The starting design is an antibody Fv, a paired heavy and light variable domain, modelled against pyridoxamine 5'-phosphate oxidase from Nocardioides. All structures and changes in binding described here are computed, not measured.

Target sequence, possibly one domain of the enzyme: MSIPVDVADLPAAVAGFEQAFLLTTPRNGERAGRVKAVSVAPVVEGGRVRLPGPGRGTVLNVQDNPEATLLFAPTDPAAHSLLVDGRAEVDGDDVVLVATSAVLHRSHA

Starting design: VH: EVQLQQSGPELVKPGASVKVSCKASGYTFTDSTVYWVKQNHGESLEWIAYIIVRDDDAFYNQKFQGKATVTLDKSSSTAFMHLNSLTSEDSAVYYCARLSMGTFFWGQGTLVTVSA VL: QAVVTQESALTTSPGETVTLTCRSSTGDEAAGELPNWVQEKPDHLFSGLIGVFNYRMPGVPARFSGSLTGDKAVLTITGAQTEDEAIYFCALYDDDDLVFGGGTKLTVL

Structure prediction before any mutation:
Amino acid sequence: MSIPVDVADLPAAVAGFEQAFLLTTPRNGERAGRVKAVSVAPVVEGGRVRLPGPGRGTVLNVQDNPEATLLFAPTDPAAHSLLVDGRAEVDGDDVVLVATSAVLHRSHA
Amino acid sequence: EVQLQQSGPELVKPGASVKVSCKASGYTFTDSTVYWVKQNHGESLEWIAYIIVRDDDAFYNQKFQGKATVTLDKSSSTAFMHLNSLTSEDSAVYYCARLSMGTFFWGQGTLVTVSA
Amino acid sequence: QAVVTQESALTTSPGETVTLTCRSSTGDEAAGELPNWVQEKPDHLFSGLIGVFNYRMPGVPARFSGSLTGDKAVLTITGAQTEDEAIYFCALYDDDDLVFGGGTKLTVL
Repeated sequence: MSIPVDVADLPAAVAGFEQAFLLTTPRNGERAGRVKAVSVAPVVEGGRVRLPGPGRGTVLNVQDNPEATLLFAPTDPAAHSLLVDGRAEVDGDDVVLVATSAVLHRSHA
Repeated sequence: EVQLQQSGPELVKPGASVKVSCKASGYTFTDSTVYWVKQNHGESLEWIAYIIVRDDDAFYNQKFQGKATVTLDKSSSTAFMHLNSLTSEDSAVYYCARLSMGTFFWGQGTLVTVSA
Repeated sequence: QAVVTQESALTTSPGETVTLTCRSSTGDEAAGELPNWVQEKPDHLFSGLIGVFNYRMPGVPARFSGSLTGDKAVLTITGAQTEDEAIYFCALYDDDDLVFGGGTKLTVL
């Protein structure tokens, strides 16, 4: 179901994906533990991924909890997704994900 | 350039153990996954185990569970595979391989011969 | 448990285009099993050629390409050269299991 992808290979691994979502989860407050998922247009620079303007709610979540996941969704529902885990940083209105691990994942549909 | 340098050939008796080393260079070892692969003479390749270096997380092919143990020395960028209770069926060439895009950069192989 | 089948041997000539095939015993899942290709030259000199998503590994000549046709993975060598004489292994990811084919011996005369 899952195949490890080295962080160094992210630029090659993302090349076939047209959709990505940033998943963030606050630790504190009324929404603690609730995942927020937003569409993003990632700019991959090695092991760092810039996520321009993902929205104020996402920025607040990252400031509260920097652990985040970037999901690259396939256009073919039978194909693999790419899941990238990392620690996020806020840079103005943008988020930068410093990737720590990645996997290709496929459910048996 | 990615290089994986394996220890030299081993000639051992049945029941013995062997430790194969795999020294990595030319890339960031801690960002990688190392596979171990067996090739019997004239037979296809079989994966034995892989280890995710950053987390020191080892995963084993069920066929080799209890036969093989993989470990790391991160300070020397070296992976190890231990084979125990050797029989003639364990005589093979063993490779370490660094996972890249689902295929590998390969070590040169280590011949293990189990002979009475 | 999947079995991966390849031609045992093929012969070609310099300058010719040759195709090697790779098929899973499950048949219908080859595309979802992330095919990849490995070259073995004498003496046990192994090189990854084509990764998942038909990614050509660094240093691999452009004459090597991977593709999918129906239920098969295909390695194409466009304009074979004498140095391409080798054994070519296909491998598939069946769940978390990496399954190698028996290899195809390519002779270039």

Numbering is sequential along each chain. Binder residues are marked heavy or light, and all others belong to the target.

The Fv sits over the target's N-terminal loop and the helix that follows. Along the loop, light Leu34 and light Tyr93 meet Ile3, heavy Tyr50 and heavy Leu99 meet Pro4, and heavy Arg98 pairs with Asp6. On the helix, heavy Ser100 and heavy Met101 hydrogen-bond to Asp9, and light Tyr55 rests on Ala12. Further contacts reach His80, Thr100, Leu104 and Arg106.

Each variant carries one replacement and is compared with the template, the best design so far.

## Light G32Q

Q: Light Gly32, in CDR-L1, makes a backbone hydrogen bond to the target's Arg106. Suppose G32Q is introduced. What happens to predicted binding?

A: It improves. Light Gln32 keeps the bond and also packs against Ala78 and Arg106, probably filling space that glycine leaves empty. This variant becomes the template.

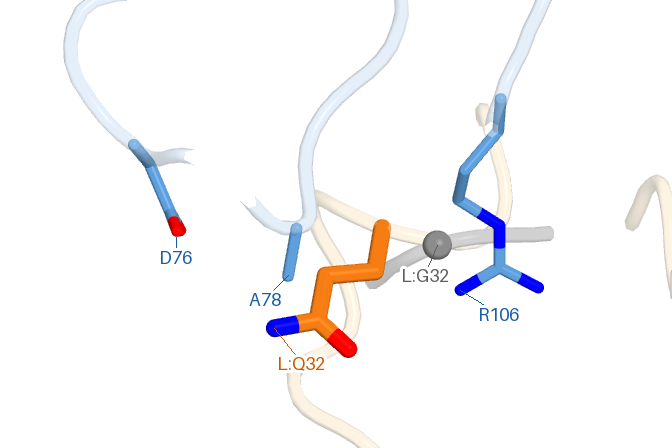
Light G32Q with target Asp76, Ala78 and Arg106, showing the old side chain in gray, the new one in orange and target residues in blue. Throughout, dashed lines are the polar contacts of just the one model drawn; the text follows the consensus of the predictions, so the two can differ.

## Heavy R98S

Q: Heavy Arg98, in CDR-H3, forms a salt bridge with the target's Asp6. Is R98S a good or bad idea for predicted binding?

A: Predicted binding drops sharply, and the variant cannot be placed reliably on the target. Serine has neither the charge nor the reach of arginine, so losing the salt bridge is the likely cause.

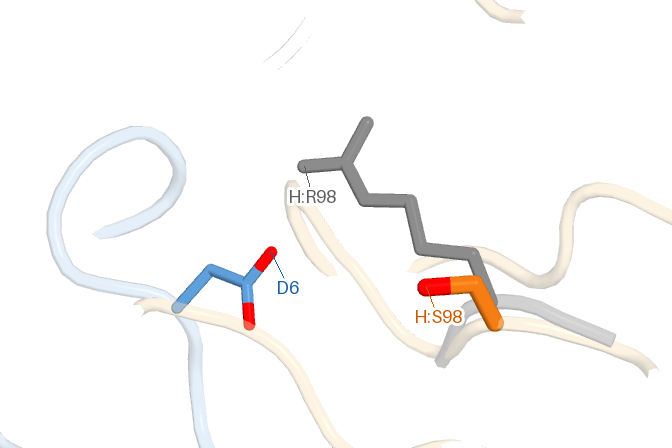
Heavy R98S, laid onto the template's pose, with target Asp6.

## Light Y93F

Q: Light Tyr93, in CDR-L3, lies against the target's Ile3. If Y93F is the only difference from the template, does predicted binding stay the same?

A: No, it is expected to decrease, and the pose becomes uncertain. Phenylalanine lacks only the hydroxyl, for which no bond to the target is seen, so the contacts do not explain the loss.

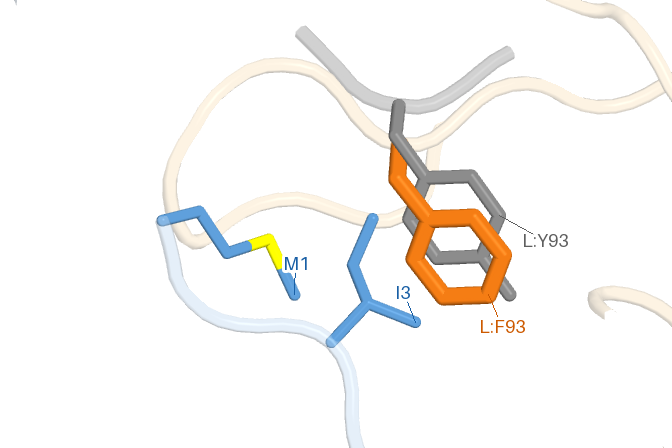
Light Y93F, laid onto the template's pose, with target Met1 and Ile3.

## Light Y93T

Q: Light Y93T replaces the same ring on the target's Ile3 with a small, branched side chain. Is this variant predicted to bind more tightly than the template?

A: No, modelled binding is weaker, again without a dependable pose. Threonine may be too short to cover Ile3, though size cannot account for the phenylalanine result.

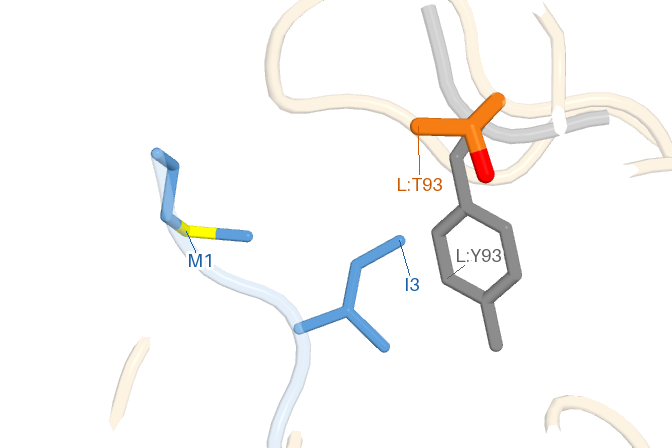
Light Y93T with target Met1 and Ile3.

## Light Q32L

Q: Light Gln32 packs against the target's Ala78 and Arg106, and its backbone bonds to the latter. Is Q32L predicted to gain affinity?

A: No, it reduces predicted affinity. Light Leu32 makes no lasting contact, and added packing of heavy Arg54 on Thr100 does not compensate. Bulk alone is apparently not enough: glutamine's longer, polar side chain may better suit the surface beside a charged arginine.

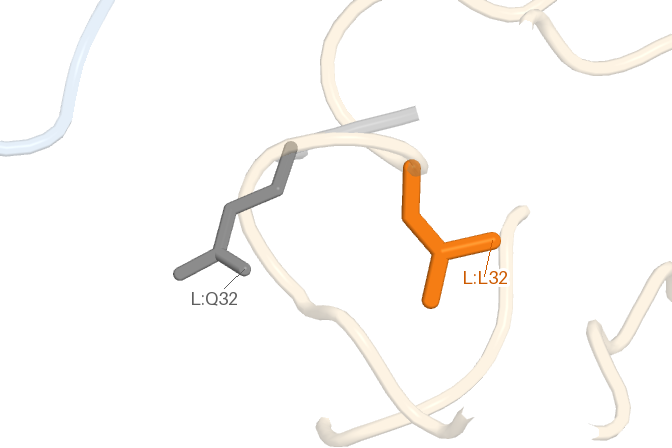
Light Q32L, with the template laid onto the variant's pose and no target residue close enough to draw.

## Light Y55M

Q: Light Tyr55, in CDR-L2, rests on the target's Ala12. Suppose it undergoes the replacement Y55M. How does predicted binding respond?

A: It weakens. Light Met55 still touches Ala12, and light Phe53 gains Val5, Ala12 and Ala13. However, heavy Ser100 loses its bond to Asp9, and heavy Met101 leaves both alanines. The rigid ring may help seat the helix against CDR-H3.

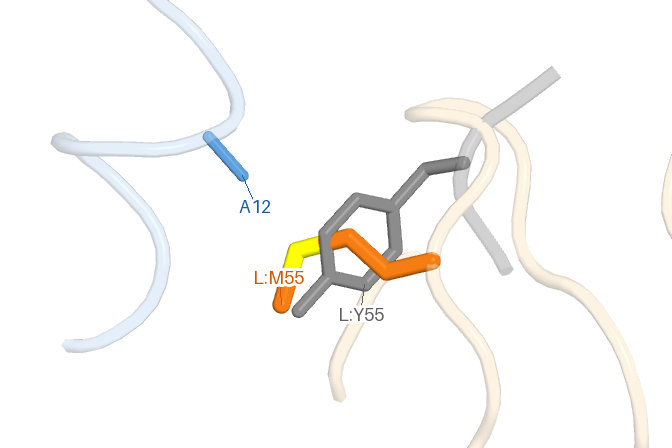
Light Y55M with target Ala12.

## Heavy L99P

Q: Heavy Leu99, in CDR-H3, packs against the target's Pro4. Is L99P a good or bad idea for predicted binding?

A: Predicted binding falls steeply, and no trustworthy pose emerges. Proline shortens the nonpolar contact and restricts the backbone, which may also disturb the neighbours that hold Asp6 and Asp9.

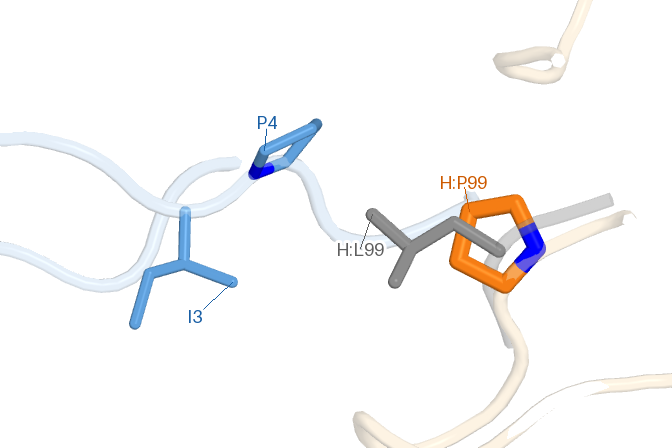
Heavy L99P with target Ile3 and Pro4.

## Light Y93W

Q: Light Tyr93 still covers the target's Ile3. With the larger ring of Y93W as the only difference, does predicted binding stay the same?

A: No, it is computed to decrease. The variant's placement is uncertain, so there are no reliable contacts to explain why. The template keeps tyrosine.

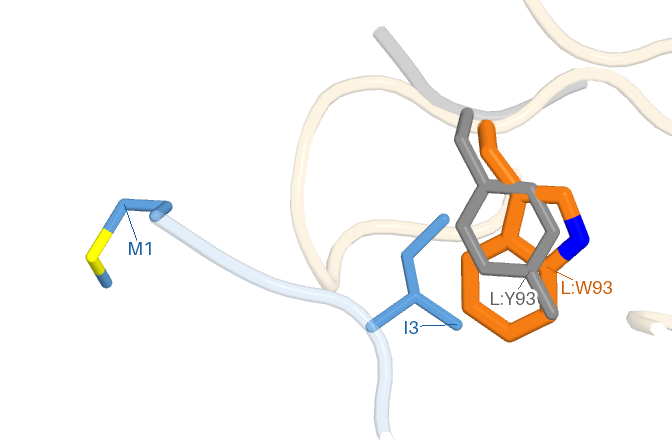
Light Y93W with target Met1 and Ile3.

## Heavy D31T

Q: Heavy Asp31, in CDR-H1, only grazes the target's Asp6. Is the D31T variant predicted to bind more tightly than the template?

A: Yes, modelled binding is much tighter. Heavy Thr31 hydrogen-bonds to Asp6 and packs against Val7. The replacement probably removes repulsion between two carboxylates while supplying a hydroxyl for the acid and a methyl for the valine. This variant becomes the template.

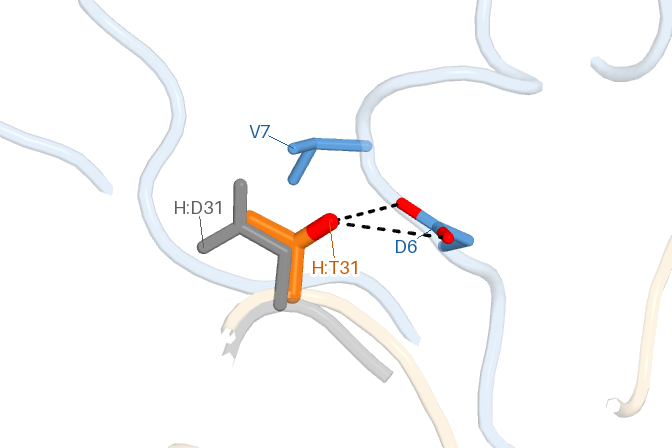
Heavy D31T with target Asp6 and Val7.

## Light L34R

Q: Light Leu34, in CDR-L1, touches the target's Ile3 and His80. Is L34R predicted to gain affinity?

A: No, predicted affinity falls greatly, and the complex has no convincing pose. A long, charged side chain probably fits poorly in this largely nonpolar spot.

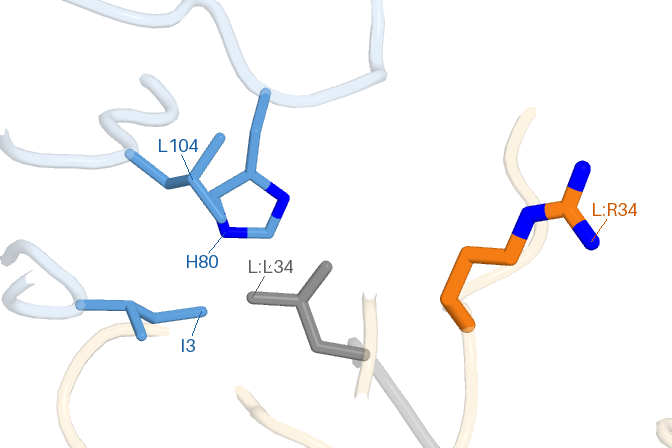
Light L34R with target Ile3, His80 and Leu104.

## Light Y93W with heavy Thr31

Q: Light Tyr93 packs against the target's Ile3 in a template that now carries heavy Thr31. Suppose Y93W is introduced here. What happens to predicted binding?

A: It improves. Light Trp93 keeps the Ile3 contact, while light Leu34 gives it up. The target's Met1 gains packing from heavy Phe59 and a backbone-to-backbone hydrogen bond with light Asp96.

The two tryptophan variants differ only at heavy position 31. A firmer hold on Asp6 and Val7 may let the N-terminus settle around the larger ring, though the contacts do not establish this. This variant becomes the template.

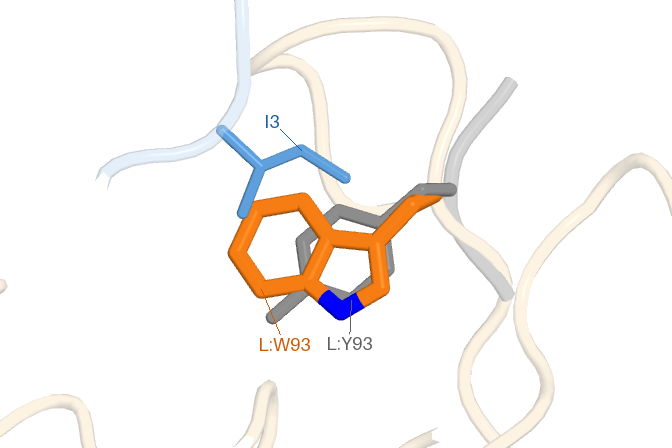
Light Y93W with target Ile3.

## Heavy L99E

Q: Heavy Leu99 still sits against the target's Pro4. Is L99E a good or bad idea for predicted binding?

A: Predicted binding drops. Heavy Glu99 merely brushes Ile3 and Pro4, heavy Phe59 and light Asp96 lose Met1, and light Glu29 comes near the like-charged Asp76. Taken with the proline result, this suggests that Pro4 needs a nonpolar partner with leucine's reach.

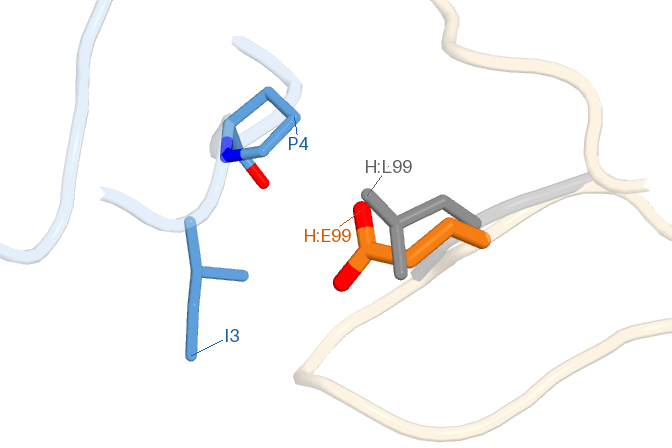
Heavy L99E with target Ile3 and Pro4.

## Heavy S100I

Q: Heavy Ser100, in CDR-H3, hydrogen-bonds to the target's Asp9. If S100I is the only change, does predicted binding stay the same?

A: No, it is expected to decrease greatly. Heavy Ile100 hardly reaches Asp9, and heavy Met101 loses its backbone bond to that residue. Light Leu34 regains Ile3, but the Met1 bond and the packing from heavy Phe59 disappear. Isoleucine has no hydroxyl, and its bulk probably displaces the carboxylate from the neighbouring backbone.

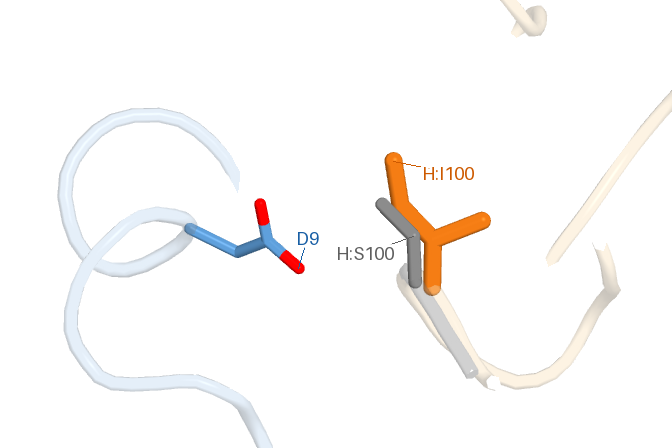
Heavy S100I with target Asp9.

## Heavy S32K

Q: Heavy Ser32, in CDR-H1, makes only glancing contact with the target's Asp6. Is the S32K variant predicted to bind more tightly than the template?

A: No, modelled binding is far weaker, with no reliable pose. Although the nearby acids might seem to welcome a positive charge, lysine may crowd a site where heavy Thr31 and heavy Arg98 already engage Asp6.

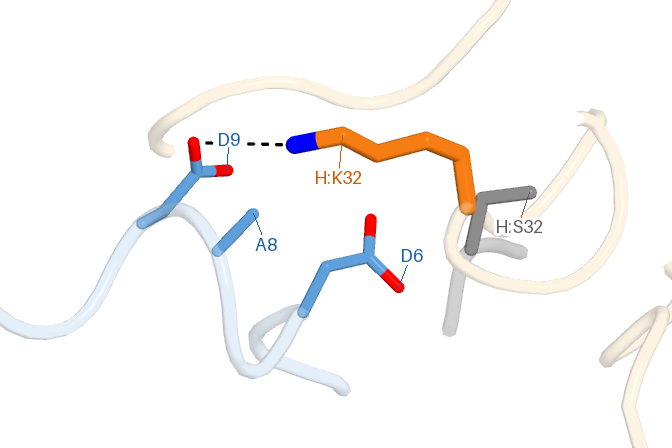
Heavy S32K with target Asp6, Ala8 and Asp9.

## Heavy V34M

Q: Heavy Val34, in CDR-H1, has no persistent contact with the target. Is V34M predicted to gain affinity?

A: No, predicted affinity is about the same. Heavy Met34 also stays clear of the target, which probably explains the tolerance. The template keeps valine.

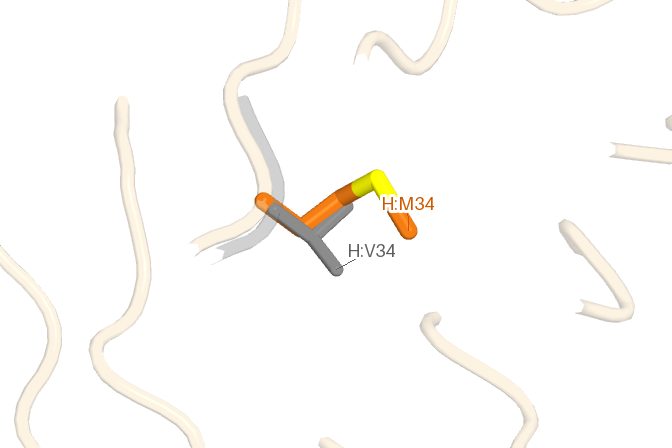
Heavy V34M, with no target residue close enough to draw.

## Light L98I

Q: Light Leu98, in CDR-L3, makes no regular contact with the target. Suppose L98I is introduced. What happens to predicted binding?

A: It changes little. Light Ile98 likewise stays off the target, and an approach of light Glu29 to Asp76 brings no evident penalty. The replacement is conservative, and the template keeps leucine.

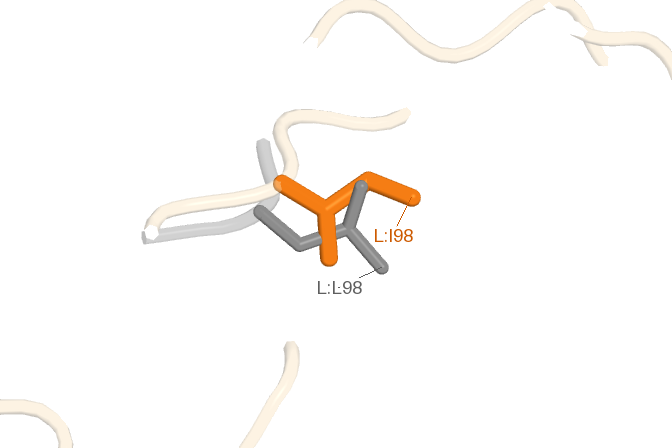
Light L98I, with no target residue close enough to draw.

## Light L34F

Q: In the current template, light Leu34 packs against the target's His80. Is L34F a good or bad idea for predicted binding?

A: Predicted binding drops sharply, and the pose is unresolved. Both nonpolar phenylalanine and charged arginine fare badly here, which suggests that space is limiting.

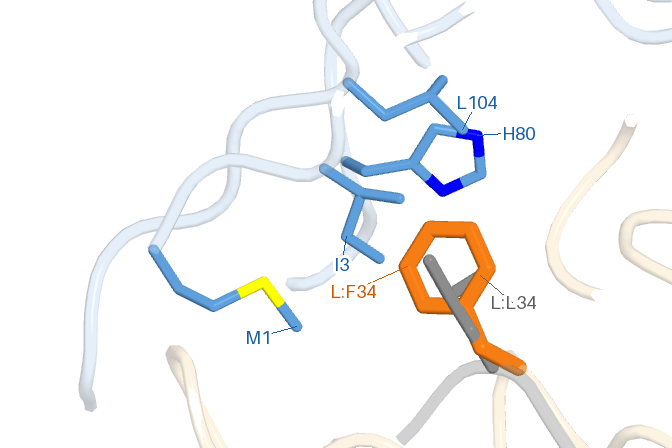
Light L34F with target Met1, Ile3, His80 and Leu104.

## What the target wants

The best design combines heavy D31T with light G32Q and light Y93W. It has a confidently modelled interface and is predicted to bind far better than the starting design.

Its sequence: VH: EVQLQQSGPELVKPGASVKVSCKASGYTFTTSTVYWVKQNHGESLEWIAYIIVRDDDAFYNQKFQGKATVTLDKSSSTAFMHLNSLTSEDSAVYYCARLSMGTFFWGQGTLVTVSA VL: QAVVTQESALTTSPGETVTLTCRSSTGDEAAQELPNWVQEKPDHLFSGLIGVFNYRMPGVPARFSGSLTGDKAVLTITGAQTEDEAIYFCALWDDDDLVFGGGTKLTVL

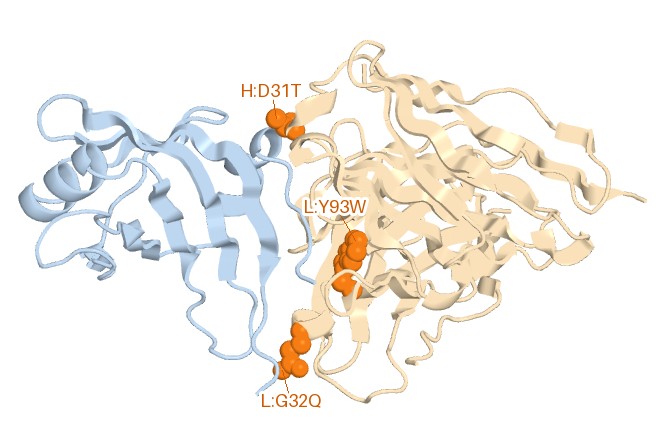
The whole final complex, with the target in pale blue, the binder in pale orange and side chains that differ from the start as orange spheres.

The predictions favor a binder that gives the target's two exposed acids well-fitted partners. Asp6 is best served by a salt bridge from heavy Arg98 and a hydroxyl from heavy Thr31, which also covers Val7. Asp9 suits the small hydroxyl side chain of heavy Ser100 alongside the backbone of heavy Met101.

Around these bonds, they favor nonpolar packing of the right size: heavy Leu99 on Pro4, light Leu34 on His80 and light Tyr55 on Ala12. Ile3 takes an aromatic ring at light position 93, where tryptophan beats tyrosine only in the template with heavy Thr31. Ala78 and Arg106 suit the long, polar light Gln32.

The predictions disfavor an acid facing Asp6, an acid or proline at heavy position 99, and larger side chains at heavy positions 32 and 100 or light position 34. Conservative replacements away from the target, at heavy position 34 and light position 98, offer no predicted gain.